Tuning an antibody against a bacterial AsnC/Lrp domain protein

The target is a bacterial transcription regulator AsnC/Lrp ligand binding domain-containing protein.

Target sequence, whose residues carry no prefix: MAVTAWVLVQTEIGHARAVADAIAAADYDRVRVLCADTVTGPHDIIARFEGDDLDAISSAVENVVSNVGGVQNTVTCLSMWVG

Starting antibody Fv, with heavy (H:) and light (L:) chains each numbered sequentially: VH: EVQLLESGGGLEQPGGSLRLSCVVSGFTFSLYRMNWVRQAPGKGLEWVAIIRGDEGEKYHADSVKGRFTISRDDSKNTLFLQMNNLRAEDTAVYYCTTRMPGEPPNLVSFWGQGTLVTVSS VL: DIVMTQSPLSLPVSPGEPASISCRSTQSLLINSRKRLDWYLQKPGQSPQLLIYLASYRASGVPDRFSGSGSGTYFTLKISRVEAEDFGVYYCVQTLQSPRTFGQGTKLEIK

The predicted pose of the binder on its target:
């Protein structure tokens, strides 16, 4: 069943938009990026992922998102909503 | 080092079948959707098929829908294209390809060298 | 399917001169503030390679003499000064919907 998560990304100064756009444009297998927006606050990007399962999201964040140049850290927040 | 290696091309008659393979190394294959793109001799590029996940969404161009089927085996790092009911217009070099983040935050694409399919009338 | 139309189909140019190639789609490629239009270059005897993604970002390793721009249905690739390694066929492709569809190609060739 599909799962959704919010991925909060902290980037090097000046890189937020380019990082968000790279996250949005990559050819992901078992996930898709529903949005990737630059934001104010303690993180620079909020992206929403939909994945086949939690492992899919975890893999994409760990192995694709975290490897985008300019990414300093990520936090993955699962949706807590039921209906 | 990323490598994509196509195989399985050859000469076939109209109405025949071929199965193309693309063996991948140098990256985690299961993280990326895979694509077949073809190029008829002296012609432009055509995106033939895309696959996401081994049970997931498959998309085929109208020109091949119903005749070609894209598939993948993540345990063998291999992408496939089953081509049935071949026609002369399917004559082309077939490439497998994907794209992923490079360094710095920019994308890069990877392509195989291609495998030639010839369908003689 | 979204039809992509390139102009010109052949562009003779001398090295050192600028070049401009256009691409038009039958529907807007804009979604969520992103323009789902890529450019590929196929040099003679080589596989295609990604040049520009999301209308304006250069792919990794692409020199800054290449730039892309555009709006919903009309996009332009510019080369500020053509160099010897830039000759080949340039393709636009929409990545808004599957299947992705290419333009016809523009052959950049020595004048």
């Amino acid at each position: 069943m599909a799962v959704t998560a919010w991925v909060l990304v902290q980037t090097e100064i000046g890189h937020a938009r380019a990082v968000a756009d790279a996250i949005a444009a990559a050819d992901y297998d078992r996930v898709r990026v529903l949005c990737a927006d630059t934001v104010t606050g303690p993180h620079d990007i909020i992206a929403r992922f939909e994945g086949d399962d939690l492992d899919a999201i975890s893999s994409a964040v760990e192995n694709v998102v975290s490897n985008v140049g300019g990414v300093q850290n990520t936090v993955t927040c699962l949706s807590m909503w039921v209906g | 080092e990323v490598q994509l290696l196509e195989s399985g091309g050859g000469l076939e008659q109209p109405g025949g079948s071929l199965r193309l393979s693309c063996v991948v190394s140098g990256f985690t294959f299961s993280l990326y959707r895979m694509n077949w793109v073809r190029q008829a001799p002296g012609k432009g590029l055509e995106w033939v098929a895309i696959i996401r996940g081994d049970e997931g969404e498959k998309y085929h161009a109208d020109s091949v829908k119903g005749r070609f089927t894209i598939s993948r085996d993540d345990s063998k790092n291999t992408l496939f294209l089953q081509m049935n009911n071949l026609r002369a217009e399917d004559t082309a070099v077939y490439y497998c390809t994907t794209r992923m983040p490079g360094e710095p935050p920019n994308l890069v694409s990877f392509w195989g060298q291609g495998t030639l399919v010839t369908v003689s009338s | 399917d979204i039809v992509m139309t390139q102009s010109p189909l052949s562009l003779p140019v001398s090295p050192g001169e600028p070049a401009s190639i256009s691409c038009r789609s039958t529907q807007s490629l804009l979604i969520n503030s992103r323009k789902r239009l890529d450019w590929y270059l196929q040099k003679p005897g080589q596989s295609p390679q990604l040049l520009i993604y999301l209308a304006s970002y250069r792919a990794s390793g692409v020199p800054d003499r290449f730039s892309g721009s555009g709006s919903g249905t009309y996009f332009t690739l510019k080369i500020s000064r053509v160099e010897a390694e830039d000759f080949g066929v340039y393709y636009c492709v929409q990545t808004l919907q599957s299947p992705r569809t290419f333009g016809q190609g523009t052959k950049l060739e020595i004048k």

The structures here are computed, as are the verdicts on binding drawn from them; nothing is measured.

Q: What does H:P105I/H:L107Y do in CDR-H3?

A: Predicted affinity is lower than for the starting design, which remains the parent, the best design so far. In the parent, H:Pro105 rests against Gly69, and H:Leu107 against Ala25 and Ala26. The mutant cannot be placed reliably on the target, so its contacts offer no explanation.

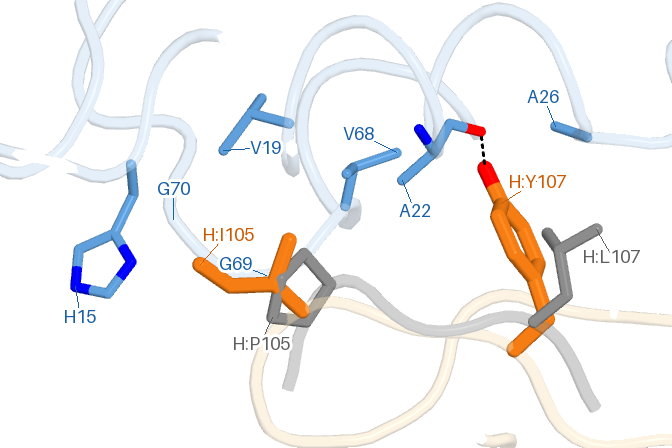
H:P105I/H:L107Y near Ala22, Ala26 and Gly69, with old side chains gray, new ones orange and target residues blue. Only one of the repeated predictions is pictured each time, with dashes for its possible hydrogen bonds; the text counts only contacts that most of the models share.

Q: What about H:P104G, in the same loop?

A: Predicted affinity is much higher, and this becomes the parent. The proline only grazes Gly69, whereas glycine forms a backbone-to-backbone hydrogen bond with it, and neighboring H:Pro105 settles against His15 and Ala18. Glycine's flexibility and backbone NH, both missing in proline, probably allow the closer fit.

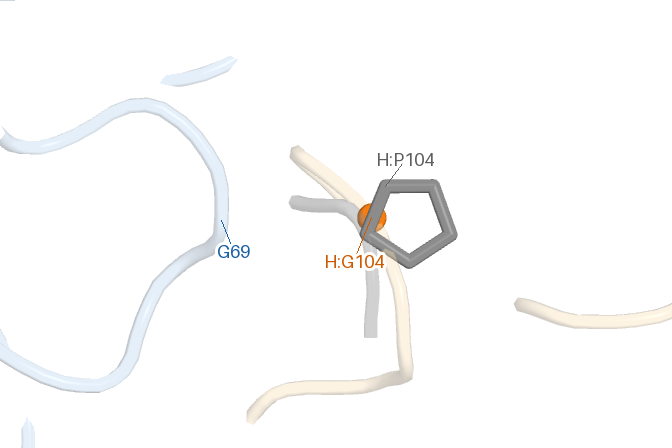
H:P104G beside target Gly69.

Q: How does the framework mutation L:Y53H fare?

A: It gives much lower predicted affinity. Tyrosine lies against Ala25 on a target helix, while the smaller, more polar histidine only brushes Asp21, Ala22 and Ala25. H:Leu107 also loses Ala22, suggesting a looser fit along this helix.

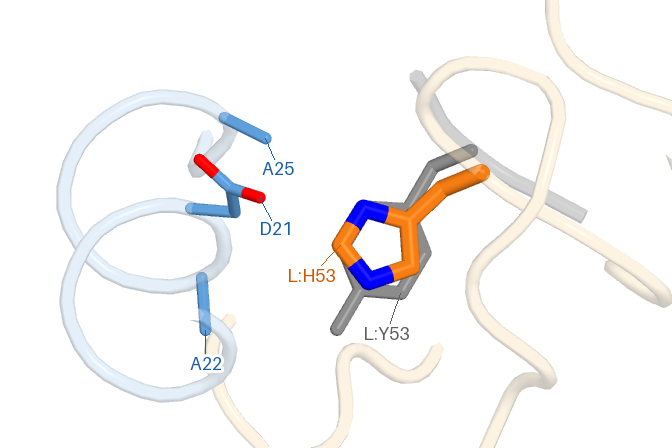
L:Y53H with target Asp21, Ala22 and Ala25.

Q: And L:Y53R at the same position?

A: Predicted affinity is again much lower, and no trustworthy binding arrangement emerges. Together, the two trials suggest that this site prefers a large, neutral aromatic ring, even with acidic Asp21 nearby.

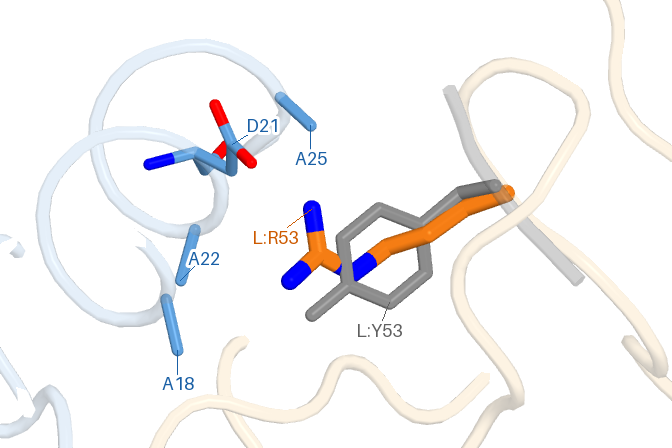
L:Y53R with target Ala18, Asp21, Ala22 and Ala25.

Q: What happens with H:R52I in CDR-H2?

A: Predicted affinity is lower. Arginine hydrogen-bonds to the backbone of Asp29 and Val31. Isoleucine still touches Asp29, but its side chain cannot make those bonds. That loss seems to outweigh any relief from removing a positive charge near the target's Arg32.

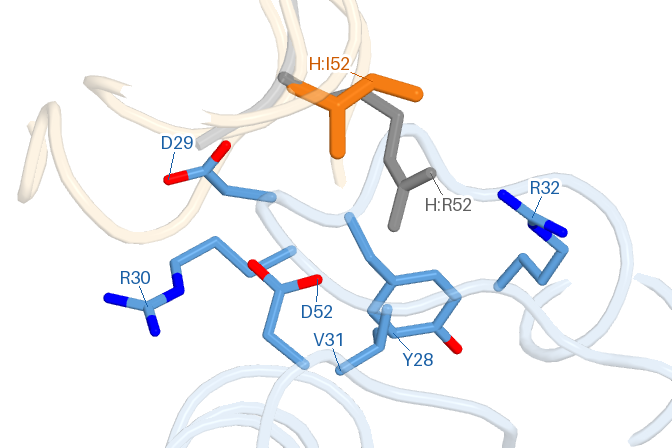
H:R52I with target Asp29, Val31 and Arg32.

Q: How does H:P105Y play out in CDR-H3?

A: Predicted affinity is about the same, so the parent stays. Proline contacts His15 and Ala18; tyrosine keeps His15, reaches Val19, Gly69 and Gly70, and hydrogen-bonds to Glu12. Meanwhile, H:Arg33 and H:Arg52 lose hydrogen bonds to the backbone of Asp27 and Asp29, respectively, perhaps cancelling the gain.

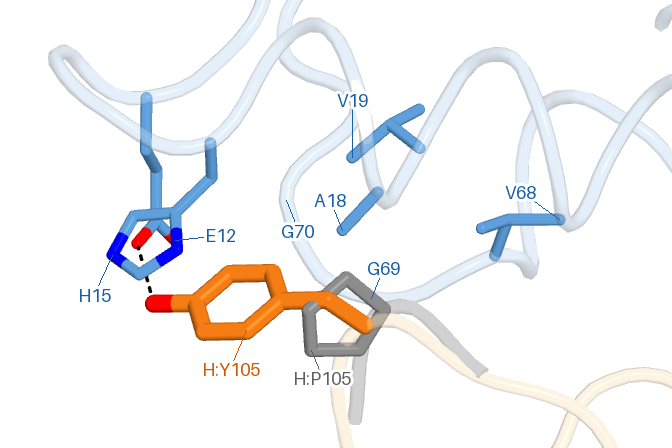
H:P105Y with target Glu12, His15, Val19 and Gly69.

Q: What does shortening a CDR-H3 side chain with H:L107A do?

A: The result is much lower predicted affinity. Leucine covers Ala22, Ala25 and Ala26, and the mutant has no dependable placement. A patch of small alanines probably needs the binder to supply the nonpolar bulk.

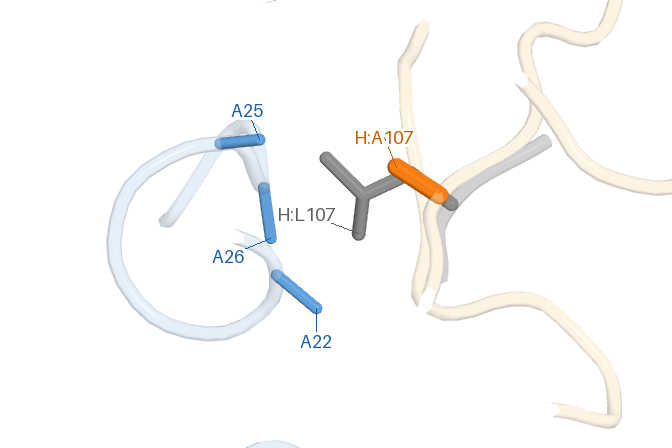
H:L107A with target Ala22, Ala25 and Ala26.

Q: What about H:L31F/H:Y32K in CDR-H1?

A: Predicted affinity is much lower. Phenylalanine keeps leucine's contacts with Ser59 and Asn63 but loses Val64 and the backbone hydrogen bond with Asp29. Lysine hardly reaches Val64, where tyrosine packs. Uncovering that nonpolar residue may be costly, though neither mutation can be singled out.

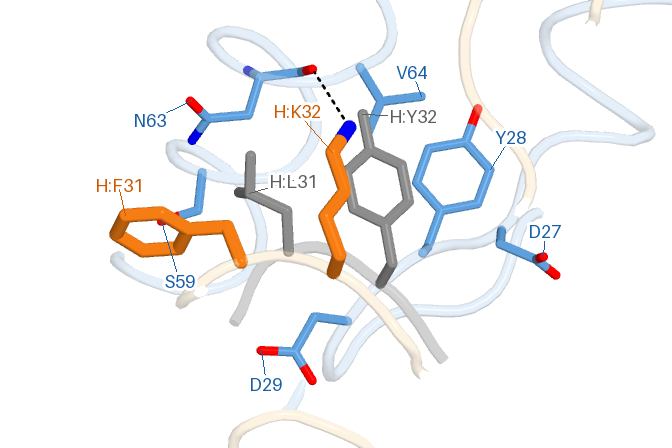
H:L31F/H:Y32K with target Asp29, Ser59, Asn63 and Val64.

Q: How does H:R33Y/H:P105F fare across CDR-H1 and CDR-H3?

A: The pair lowers predicted affinity. Tyrosine trades arginine's salt bridge to Asp27 for a hydrogen bond and adds contact with Tyr28 and Asp29. Phenylalanine keeps His15 but exchanges Ala18 for Gly69 and Gly70. The lost charge pairing could matter, but the two effects are not separated.

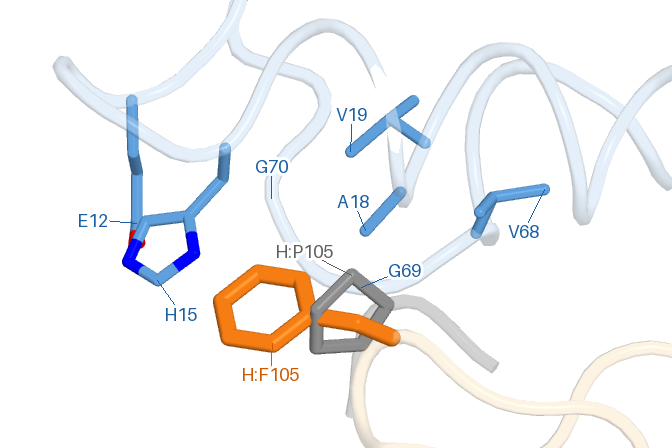
H:P105F with target His15, Ala18, Gly69 and Gly70.

Q: What follows from H:L107P in CDR-H3?

A: Predicted affinity is much lower, and the modelled complex is too uncertain to read. Proline likely cannot span Ala22, Ala25 and Ala26 as leucine does, and it may also distort the loop.

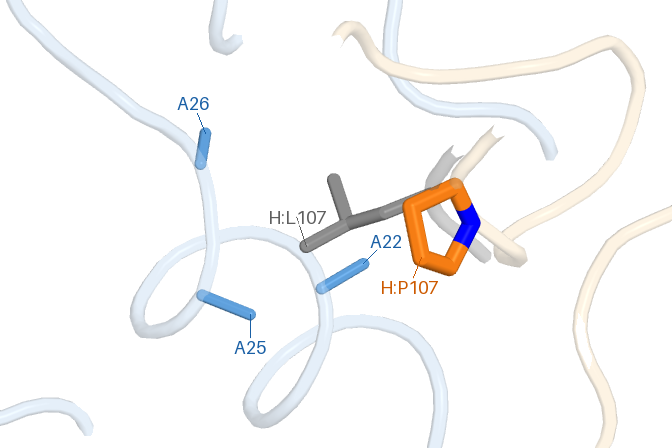
H:L107P with target Ala22, Ala25 and Ala26.

Q: What does H:L31A/L:Y57W do in CDR-H1 and CDR-L2?

A: Predicted affinity is higher, and both mutations join the parent. Alanine gives up Ser59 and Val64 but retains Asn63 and the backbone bond with Asp29, while H:Thr28 and H:Tyr32 gain hydrogen bonds to Asn63. Tryptophan preserves tyrosine's contact with Ala18 and hydrogen bond to Asp21, and its broader ring also reaches Arg17. Either mutation, or both, could be responsible.

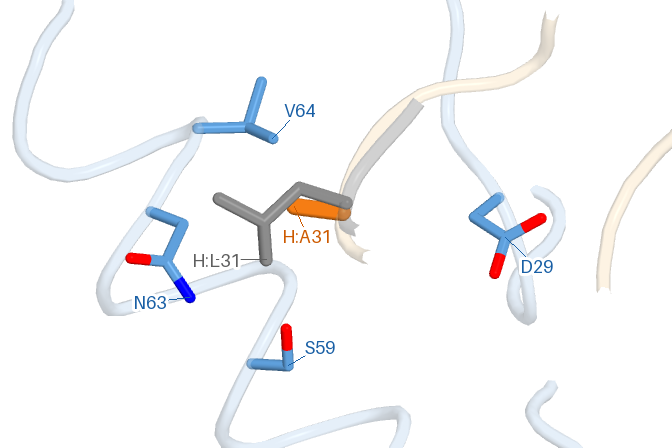
H:L31A with target Asp29, Ser59, Asn63 and Val64.

Q: What about adding a negative charge to CDR-L3 with L:Q97E?

A: Predicted affinity is essentially unchanged, and the mutation is not kept. Neither glutamine nor glutamate makes a consistent contact with the target.

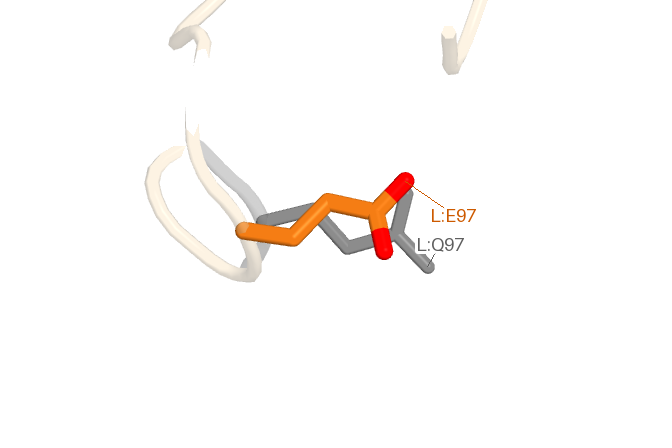
L:Q97E, with no target residue close enough to draw.

Q: How does H:P105L/L:R36Y turn out in CDR-H3 and CDR-L1?

A: Predicted affinity is much lower. Leucine adds His15 and Gly69 to proline's Ala18 contact, but tyrosine loses arginine's hydrogen bond to the Ala24 backbone and finds no lasting replacement. The backbone bond between H:Arg33 and Asp27 also goes. The missing bonds plausibly outweigh the added packing, although neither mutation is tested alone.

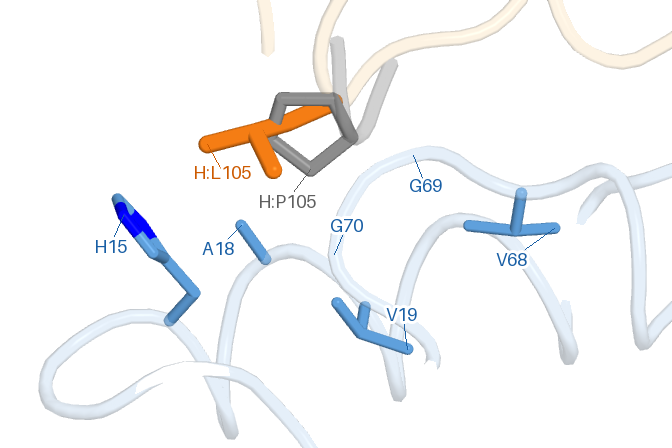
H:P105L with target His15, Ala18 and Gly69.

Q: What happens with H:R99L/H:P101S in CDR-H3?

A: This pair has much lower predicted affinity. Leucine holds Asp27 through backbone hydrogen bonds but drops arginine's contact with Ala26. Serine keeps Val68 and bonds to the Asn67 backbone, yet lacks proline's packing against Val64 and Asn67. H:Arg33 again loses its backbone bond with Asp27, so several causes are possible.

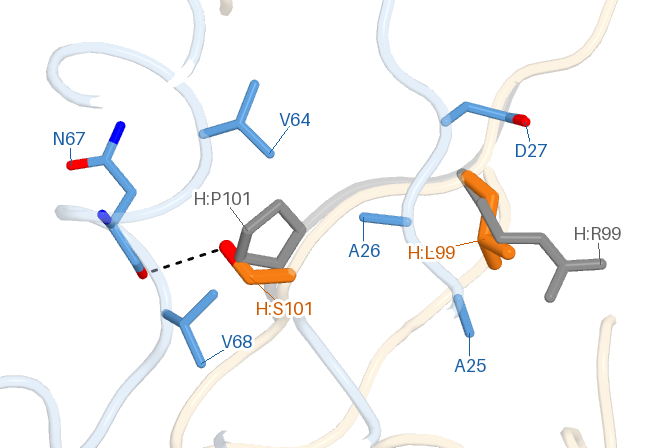
H:R99L/H:P101S with target Ala26, Asp27, Val64, Asn67 and Val68.

Q: And H:R99K on its own?

A: Predicted affinity is higher, making this the parent. Lysine gives up Ala26, stays against Asp27 and gains hydrogen bonds to the backbone of Ala25 and Asp27. A slimmer side chain that keeps the positive charge may fit better beside this acidic loop. L:Tyr53 loses its Ala25 contact, so that contact alone is unlikely to explain the earlier preference for tyrosine.

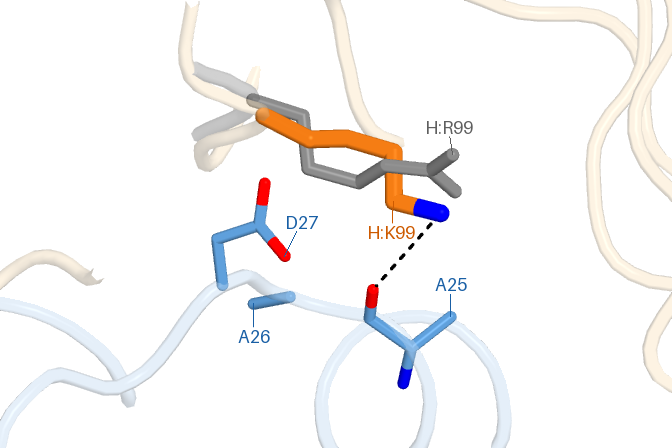
H:R99K with target Ala25, Ala26 and Asp27.

Q: What does the adjacent H:T98Y do?

A: It lowers predicted affinity. Threonine and tyrosine both merely skim Asp27, so the effect is probably indirect. H:Lys99 loses its backbone-to-backbone bond with Asp27, as though the bulky ring shifts the base of the loop.

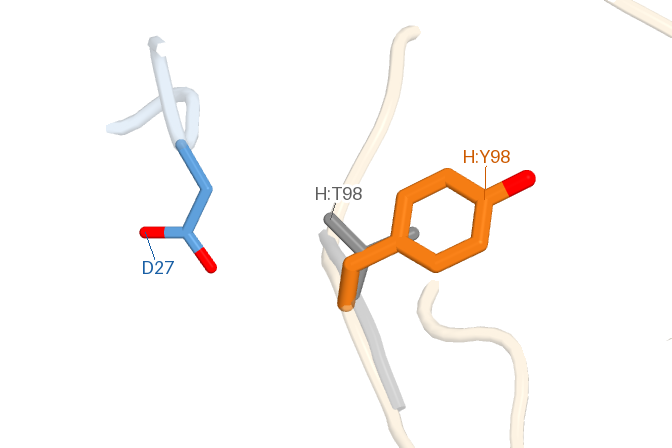
H:T98Y with target Asp27.

Q: How does H:P101K fare in CDR-H3?

A: Predicted affinity is much lower. Proline nestles against Val64, Asn67 and Val68, whereas lysine retains only Asn67, and H:Arg52 loses its bond to the Asp29 backbone. Like the serine trial, this suggests that the valines suit a compact, nonpolar partner.

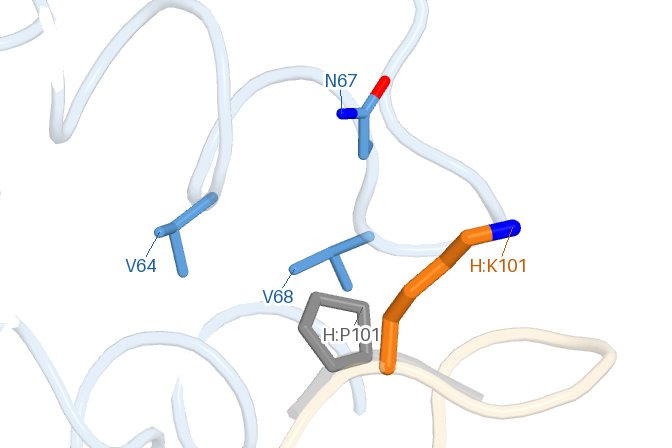
H:P101K with target Val64, Asn67 and Val68.

The best design overall carries H:L31A/H:R99K/H:P104G/L:Y57W. Its predicted affinity is much higher than the starting design's, and its interface is modelled with confidence.

Final sequence: VH: EVQLLESGGGLEQPGGSLRLSCVVSGFTFSAYRMNWVRQAPGKGLEWVAIIRGDEGEKYHADSVKGRFTISRDDSKNTLFLQMNNLRAEDTAVYYCTTKMPGEGPNLVSFWGQGTLVTVSS VL: DIVMTQSPLSLPVSPGEPASISCRSTQSLLINSRKRLDWYLQKPGQSPQLLIYLASWRASGVPDRFSGSGSGTYFTLKISRVEAEDFGVYYCVQTLQSPRTFGQGTKLEIK

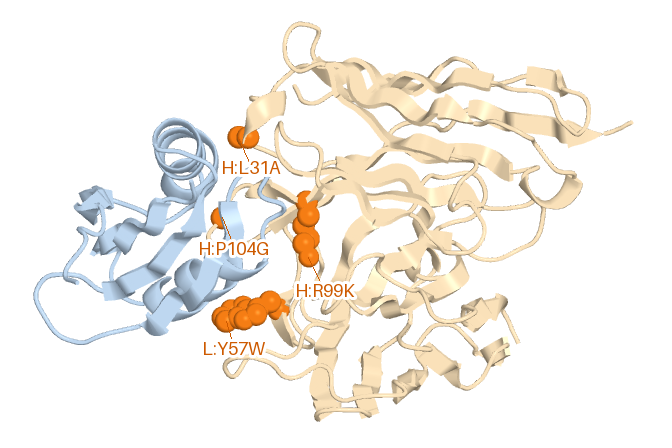
The final complex, with the target pale blue, the binder pale orange and side chains that differ from the start as orange spheres.

The predictions favor a binder that hydrogen-bonds to the backbone of this target's loops. H:Ala31, H:Arg33, H:Arg52 and H:Lys99 do so at Asp27 and Asp29, while L:Arg100 and H:Arg72 supply complementary charges. Glycine at H:104 reaches Gly69 and gives the largest predicted gain from a single mutation, and lysine is preferred to arginine at H:99.

Along the helices, the predictions favor well-fitted nonpolar side chains: leucine at H:107 over the alanine patch and proline at H:101 against Val64 and Val68. Tyrosine is preferred at L:53. Tryptophan at L:57 and alanine at H:31 are supported only as a pair, and the case for keeping H:Tyr32, H:Arg33 and L:Arg36 also rests on paired mutations.

The changes to avoid, by these predictions, are shrinking H:Leu107, putting a charge at H:101, making H:52 nonpolar and adding bulk at H:98. Larger residues at H:105 can touch more of the target, but no design carrying one has higher predicted affinity, so extra contact seems a poor trade when backbone hydrogen bonds are lost elsewhere.